# Mutations at an antibody interface with a DUF5666 domain-containing protein

The target was the DUF5666 domain-containing protein from Acidobacteria bacterium RIFCSPLOWO2_12_FULL_60_22.

Target sequence: MKRLTANLLTILLLAGLSFALQETANAATFKGEIMDSPCAAMGSHDKGFGMTHTTTAKECTLACVSMMNGKFMLYDAAKKTAYELDDQEKAKGFAGEKVTISGTLNSKTTILKVAKIEASK

Starting antibody Fv (VH and VL, each numbered sequentially): VH: QVQLVQSGAEVKKPGSSVKVSCRASGGTSSLNRWSWVRQAPGQGLEWMGGILSRFDVTHYAQKFQGRVTITADASTSTAYMELSSLRSEDTAVYYCARLDIGPPPNFGEPPLARYYWGQGTLVTVSS VL: AIRMTQSPSSVSASVGDRVTITCRASQSINNRLAWYQQKPGKAPKLLIYSASTLQSGVPSRFSGSGSGTDFTLTISSLQPEDFATYYCQQEYRYPYTFGPGTKVDIK

Predicted structure:
């Protein structure tokens, strides 16, 4: 009868520790521009400016997401790679800006789970 | 059809402010960019500034920076331009313009763009 | 700010004439150029945007060409209602500067 109580306590502690480790173990730093998915696919705003009659990266990004069924992406120009962001509302606040994102990249979906977005220089 | 109707002519003293309104007839779900353009008597067109109203993104010509404020109210489809510290050289007709950008009407087509202009508002600055 | 110039400042022409107006930008503006027509006491009317795209409802006798720094508005056969002042405007960078205008008068 004393064997069941020890096993239950061990399972609960392991489950609680696994959740805590999972949340803290995977964050990394990503740098790039918050860009709309159509422009990120092309690596520039050049065509987006003409299509949306806009002039700045912020305007183009906001217009293309709003009008073209686009998503906010983190575009890394050095790697020519775009990451879809799970937190679209937080990304909207940084449209067209260079940022540093703390988060977790899902290797299967390539969606970046955002913990924090900060403006970069 | 969208029409832009501006507030009436104004006579102002130097050092005062003016606020011109521009109301669009008809609602739209399109993205709207308002612009304000002025024309002094016998002179050309001068872009003052604009607002991408859904996102509250504003830009002003450097010449007017610090004296001009452009706002828009989506609930009334109205844009405003306020110019402070008026001088005699601010005597002009003030135009509002709006670019409406809608989604493509069909898959693979470019976005729709429609341009509208108000009738103009004469602002006279004299002592 | 991007400076816009126009040539000529005025032209006298007859109905049926071909009229060509040029606009030059102080730096490349790609194709981000508009042409406006304005008659006395009236608001400007957009004719052409993106250098060569004709606005809906504008007669096909109007055409635009060019890219980079040099742009042209052409009226292939001038009509009585075309006597006006014509302005170019760039939308490449803020502020969206206008050219000084070209007045087209009856000869």
């Amino acid at each position: 009868m004393k064997r069941l109580t020890a096993n239950l306590l061990t399972i609960l502690l392991l489950a609680g520790l696994s959740f805590a480790l999972q949340e803290t173990a995977n964050a990394a730093t990503f740098k790039g521009e918050i860009m709309d998915s159509p422009c990120a696919a092309m690596g520039s705003h050049d065509k987006g400016f003409g299509m949306t009659h806009t002039t700045t990266a912020k305007e183009c990004t906001l217009a293309c997401v709003s009008m073209m069924n686009g998503k906010f992406m983190l575009y890394d120009a050095a790697k020519k790679t775009a990451y879809e962001l799970d937190d679209q509302e937080k990304a909207k606040g940084f449209a067209g800006e260079k940022v540093t994102i703390s988060g977790t990249l899902n290797s299967k979906t390539t969606i970046l789970k955002v913990a924090k977005i900060e403006a970069s220089k | 059809q969208v029409q832009l109707v501006q507030s009436g002519a104004e006579v102002k003293k130097p050092g005062s402010s003016v606020k011109v309104s521009c109301r669009a007839s008809g609602g739209t779900s399109s993205l709207n960019r308002w612009s304000w353009v002025r024309q002094a008597p016998g002179q050309g067109l001068e872009w003052m500034g604009g607002i991408l109203s859904r996102f509250d993104v504003t830009h002003y010509a450097q010449k007017f920076q610090g004296r001009v404020t452009i706002t828009a109210d989506a609930s009334t489809s109205t844009a405003y331009m306020e110019l402070s510290s008026l001088r005699s050289e601010d005597t002009a007709v003030y135009y509002c313009a709006r670019l409406d950008i809608g989604p493509p009407p069909n898959f693979g087509e470019p976005p729709l763009a429609r341009y509208y202009w108000g009738q103009g508002t004469l602002v006279t600055v004299s002592s | 700010a991007i400076r816009m110039t126009q040539s000529p400042s005025s032209v006298s022409a007859s109905v049926g004439d071909r009229v060509t107006i040029t606009c030059r930008a102080s730096q490349s503006i790609n194709n981000r150029l508009a042409w406006y027509q304005q008659k006395p006491g009236k608001a400007p009317k957009l004719l052409i945007y993106s250098a060569s795209t004709l606005q809906s409802g504008v007669p096909s006798r109007f055409s635009g060409s060019g890219s980079g720094t040099d742009f042209t508005l052409t009226i292939s056969s001038l009509q009585p209602e075309d006597f006006a002042t014509y302005y170019c405007q760039q939308e490449y960078r803020y502020p969206y500067t206008f050219g000084p205008g070209t007045k087209v008068d009856i000869k």

All structures and binding effects described here were computed, and none was measured.

## CDR-H3 and CDR-L1 near target M51 to T54

In step 1, the binder bearing VH E109V was predicted to bind the target more strongly than the starting design. The glutamate, in CDR-H3, had made no stable target contact, and the valine only grazed target M51. Elsewhere, VH F107 gained contact with target P38, and VH F55 with target A63 and S66. Removing a charge near a methionine may have helped the loops settle, since the valine itself contributed little contact. This variant became the current lead.

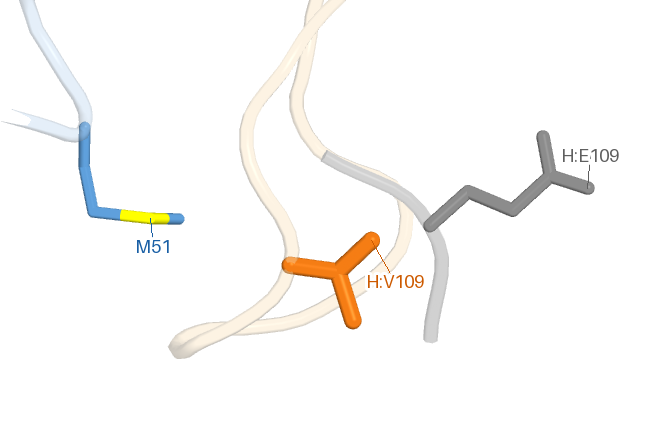
VH E109V near target M51, with the previous binder laid onto the new pose (old side chain gray, new side chain orange, target residues blue). Here and below, any dashes link polar atoms that lie close in one sampled model; only those that persist from model to model count as bonds in the text.

Step 2 compared the current lead with a VL R32K variant, and the better predicted binder was the lead. The CDR-L1 arginine had rested against target H53 and hydrogen-bonded to the backbone of target T54. Lysine lost both interactions and merely brushed target G50, although VH S30 gained contact with target M67. Because the charge was preserved, the loss probably reflected the reach and hydrogen-bonding geometry of arginine.

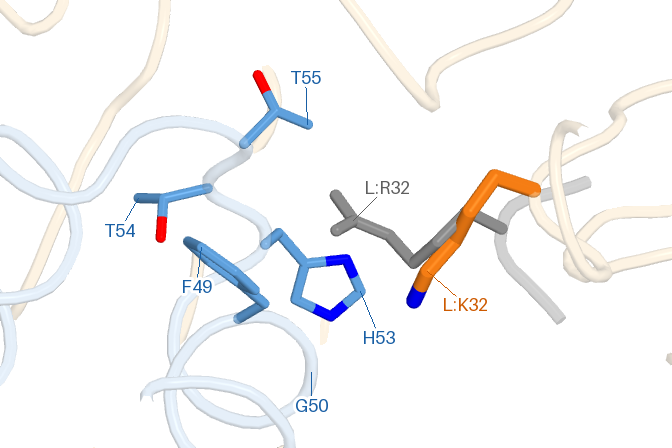
VL R32K with target F49, G50, H53, T54 and T55.

## CDR-H2 and CDR-L3 along the helix carrying E59 and S66

Swapped into the current lead in step 3, VH F55A severely impaired predicted binding. The CDR-H2 phenylalanine had covered target L62, A63 and S66, whereas alanine reached only L62. The neighboring hydrogen bond from VH R54 to target S66 also disappeared. The ring therefore appeared both to cover this largely nonpolar helix surface and to help position its neighbor.

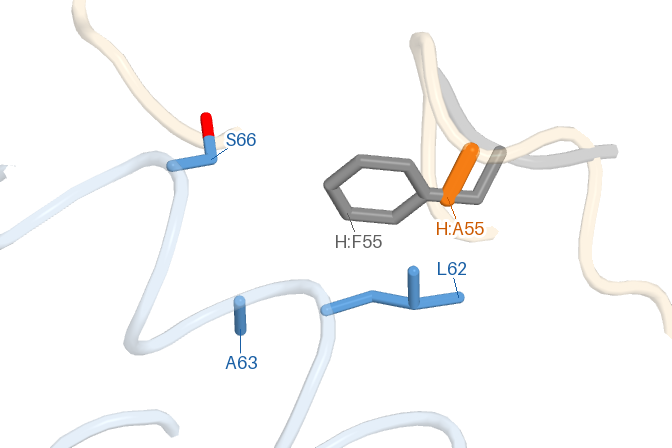
VH F55A with target L62, A63 and S66.

Introduced in step 4, VL Y94D was a major setback for predicted binding. The CDR-L3 tyrosine had lain against target T55, T56 and E59 and hydrogen-bonded to E59. The variant could not be placed reliably on the target, so its contacts were unknown. Aspartate would remove the ring and bring a negative charge close to a glutamate, and either effect could have contributed.

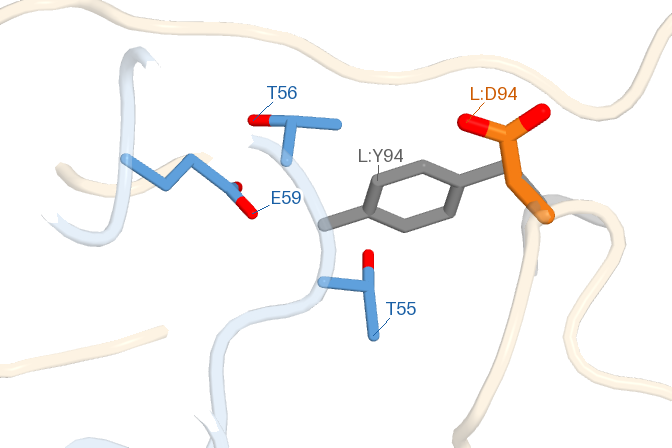
VL Y94D with target T55, T56 and E59.

Bearing VH R54F, the step 5 binder was expected to bind far less strongly. The CDR-H2 arginine had donated a hydrogen bond to target S66, which a phenylalanine side chain cannot do. No dependable binding arrangement emerged for the variant, so the loss of this bond was a plausible but unconfirmed cause.

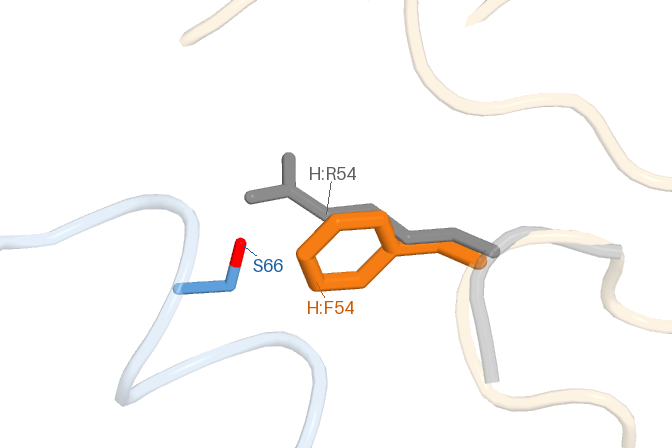
VH R54F near target S66, with the variant laid onto the earlier design's pose.

## The surfaces around target H53 and S66

In step 6, of the current lead and the VL Y49D variant, neither was predicted to be the clearly better binder. The framework tyrosine had leaned against target H53, and aspartate hydrogen-bonded to the same histidine instead. A polar interaction thus replaced ring contact without evident gain or cost, and the lead kept its tyrosine.

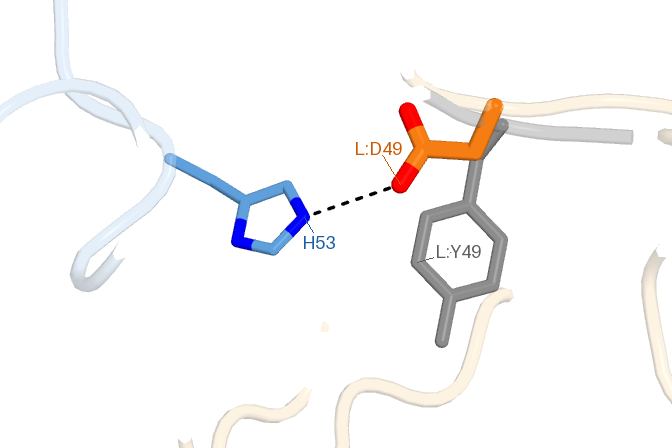
VL Y49D beside target H53.

When VH R54Y was swapped into the current lead in step 7, modelled binding fell sharply. As with phenylalanine, the arrangement on the target was uncertain, and nothing could be identified as replacing the arginine's hydrogen bond to target S66. Tyrosine carries a hydroxyl, so the ability to donate a hydrogen bond was apparently insufficient. The site may have required a flexible side chain, a positive charge or both.

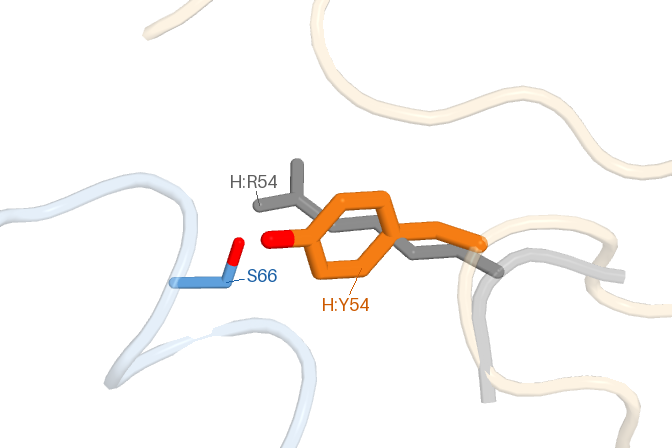
VH R54Y near target S66.

Step 8 introduced VH F55M, a setback for computed binding. Methionine retained the phenylalanine's contacts with target L62 and A63 but not with S66, and the bond from VH R54 to S66 was again lost. The penalty was smaller than with alanine, suggesting that nonpolar bulk could partly substitute for the ring. The lead retained phenylalanine.

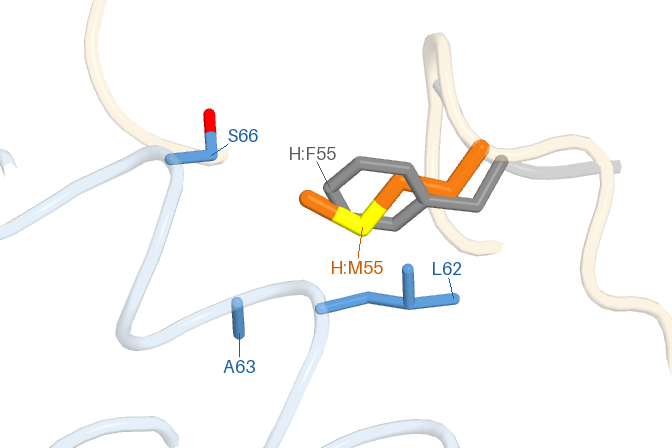
VH F55M with target L62, A63 and S66.

With VL Y49S in step 9, the binder was predicted to bind with essentially unchanged strength. Serine gave up the tyrosine's contact with target H53 and formed no lasting contact of its own. Together with the aspartate result, this suggested that VL position 49 contributed little, perhaps because several other binder residues already surrounded the histidine. The mutation was not carried forward.

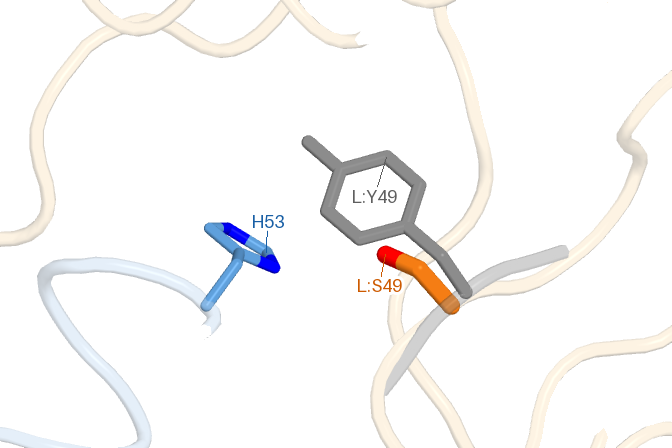
VL Y49S near target H53.

## The VH loops at the target methionines, H53 and S66

Between the current lead and the VH P104D variant of step 10, the predictions favored the lead by a wide margin. The CDR-H3 proline had sat against target M51, M67 and M68, while aspartate made no persistent contact with the target. A carboxylate is costly to remove from water and would find no charged partner among these methionines, which probably explained the loss.

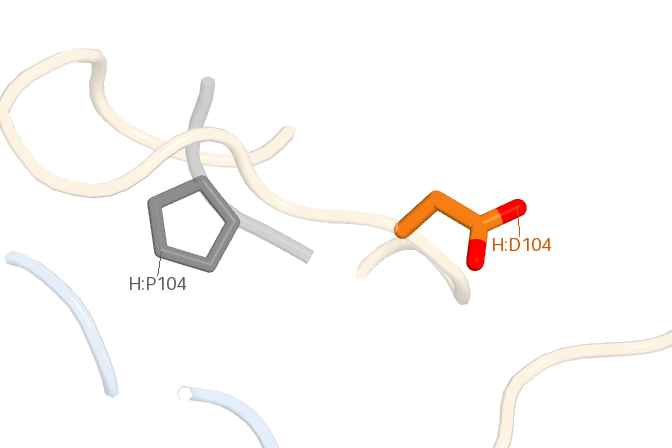
VH P104D, with the previous binder laid onto the new pose.

Placed in the current lead in step 11, VH A113G greatly weakened predicted binding. The alanine, also in CDR-H3, had fitted against target H53. Glycine lost this contact, and a new one between VL R32 and target F49 did not compensate. The effect was large for a single methyl group, so the added backbone flexibility of glycine may also have loosened the loop.

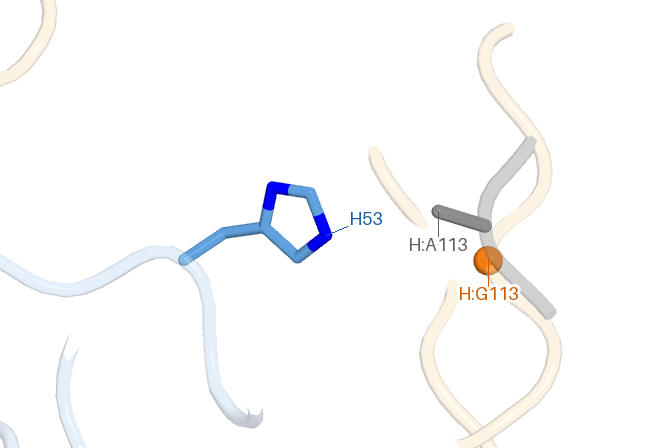
VH A113G beside target H53.

Introduced in step 12, VH R54K was an improvement for predicted binding. Lysine preserved the arginine's hydrogen bond to target S66, and the only other change was that VH F107 lost contact with target P38. The contacts did not explain the gain, although lysine shared the flexibility and positive charge that both aromatic replacements had lacked. The variant, carrying VH E109V+R54K, became the current lead.

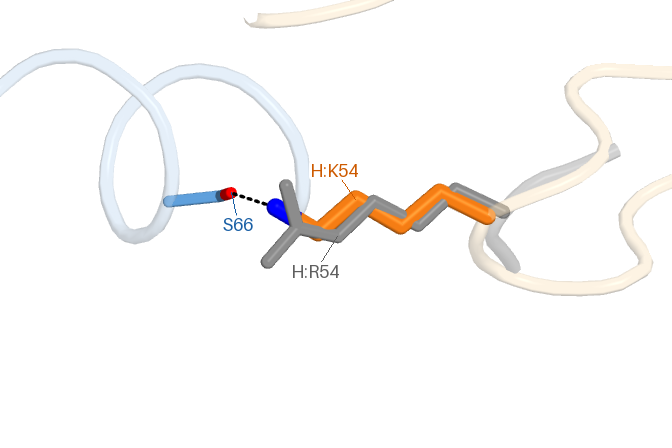
VH R54K beside target S66.

Carrying VH R33T, the step 13 binder was computed to bind less strongly than this lead. The CDR-H1 arginine had hydrogen-bonded to the backbone of target H53. Threonine, probably too short to span the distance, made no stable contact, and VH F55 also lost contact with target A63. As at VL position 32, arginine appeared well suited to gripping the backbone of this target loop, and it was retained.

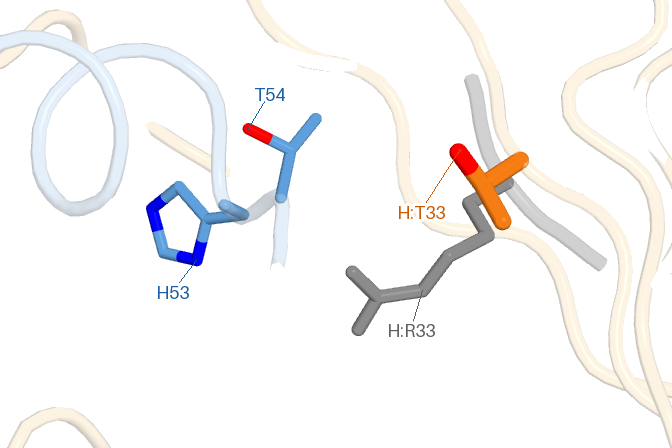
VH R33T with target H53 and T54.

In step 14, of the current lead and the VH P104M variant, the better predicted binder was the variant. In this lead, the proline made only marginal contact with target M67 and M68. Methionine settled against target M51, T52, M67 and M68, and VH F107 gained contact with target P38, C39 and M42. A long, flexible, nonpolar side chain seemed to fill the methionine-rich patch that aspartate had failed to engage. The variant became the current lead, with VH E109V+R54K+P104M.

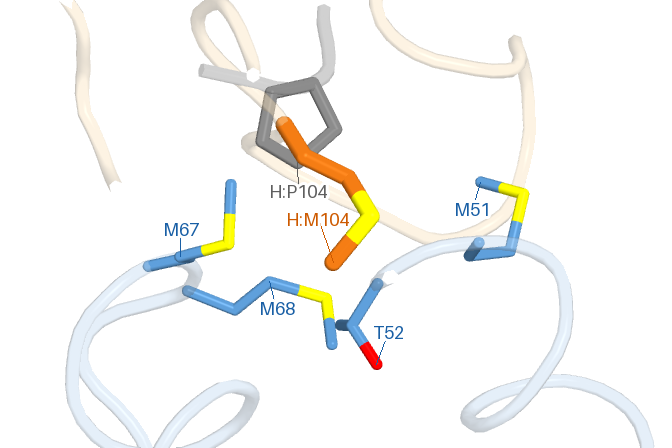
VH P104M with target M51, T52, M67 and M68.

## The helix face from target E59 to M67

Swapped into the current lead in step 15, VH S30N did not appreciably alter predicted binding. Both the CDR-H1 serine and its asparagine replacement only skimmed target M67. Exchanging one small polar residue for another at the rim of the interface apparently mattered little, and the serine was kept.

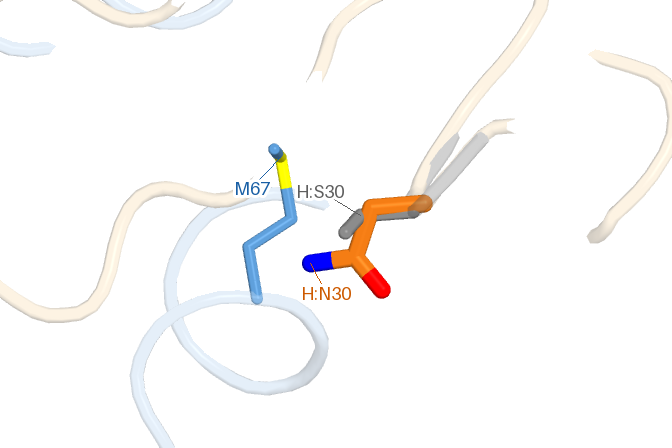
VH S30N near target M67.

Introduced in step 16, VL Y94K was a setback for modelled binding. Lysine formed a salt bridge with target E59 but gave up the tyrosine's close fit against target T55, T56 and E59. The backbone hydrogen bond from VL E91 to target T55 was also lost. The penalty was milder than with aspartate, consistent with the charge on E59, but charge pairing evidently did not replace the ring and its hydroxyl.

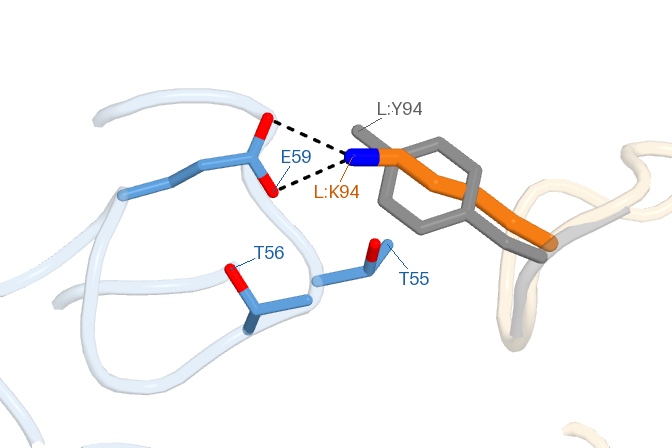
VL Y94K with target T55, T56 and E59.

Bearing VH F55L, the step 17 binder was predicted to bind less strongly. Leucine, like methionine, kept contact with target L62 and A63 but not S66. Hydrogen bonds from VH K54 to target S66 and from VH Y115 to target H53 were lost. In exchange, VH S30 met target M67, and VH V57 and VH H59 engaged target E59, the latter through a hydrogen bond. Every replacement of VH F55 had thus broken the neighboring bond to S66, supporting a positioning role for the ring.

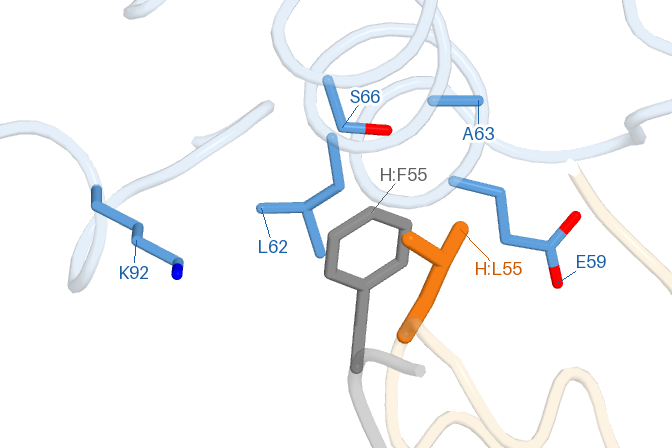
VH F55L with target E59, L62, A63, S66 and K92.

## The interface as a whole

The best design was the lead from step 14, VH E109V+R54K+P104M. It was predicted to bind far more strongly than the starting design, with a confidently modelled interface.

Final sequence: VH: QVQLVQSGAEVKKPGSSVKVSCRASGGTSSLNRWSWVRQAPGQGLEWMGGILSKFDVTHYAQKFQGRVTITADASTSTAYMELSSLRSEDTAVYYCARLDIGPMPNFGVPPLARYYWGQGTLVTVSS VL: AIRMTQSPSSVSASVGDRVTITCRASQSINNRLAWYQQKPGKAPKLLIYSASTLQSGVPSRFSGSGSGTDFTLTISSLQPEDFATYYCQQEYRYPYTFGPGTKVDIK

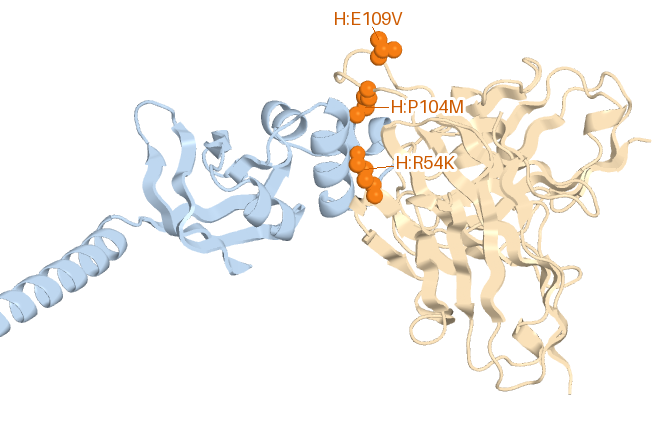
The final complex, with the target pale blue, the binder pale orange and side chains that differ from the start as orange spheres.

At the target's methionine-rich surface, the predictions favored nonpolar CDR-H3 side chains: methionine at VH 104 against target M51, T52, M67 and M68, and valine over glutamate at VH 109. VH F107 also made extensive contact, including with target P38, M42 and M68, but was never mutated.

Along the helix carrying target L62, A63 and S66, they favored phenylalanine at VH 55 beside a flexible, positively charged donor at VH 54, preferably lysine. At the target loop from H53 to T56, they favored arginines at VH 33 and VL 32 for backbone hydrogen bonds, alanine at VH 113 against H53, and tyrosine at VL 94 bridging to target E59. VL 49 and VH 30 tolerated the replacements tried.

The changes to avoid, by these predictions, were above all aspartate at VH 104 or VL 94, aromatic residues at VH 54, alanine at VH 55 and glycine at VH 113. Shortening either backbone-binding arginine, placing methionine or leucine at VH 55, or trading VL Y94 for a salt bridge carried smaller but clear predicted costs.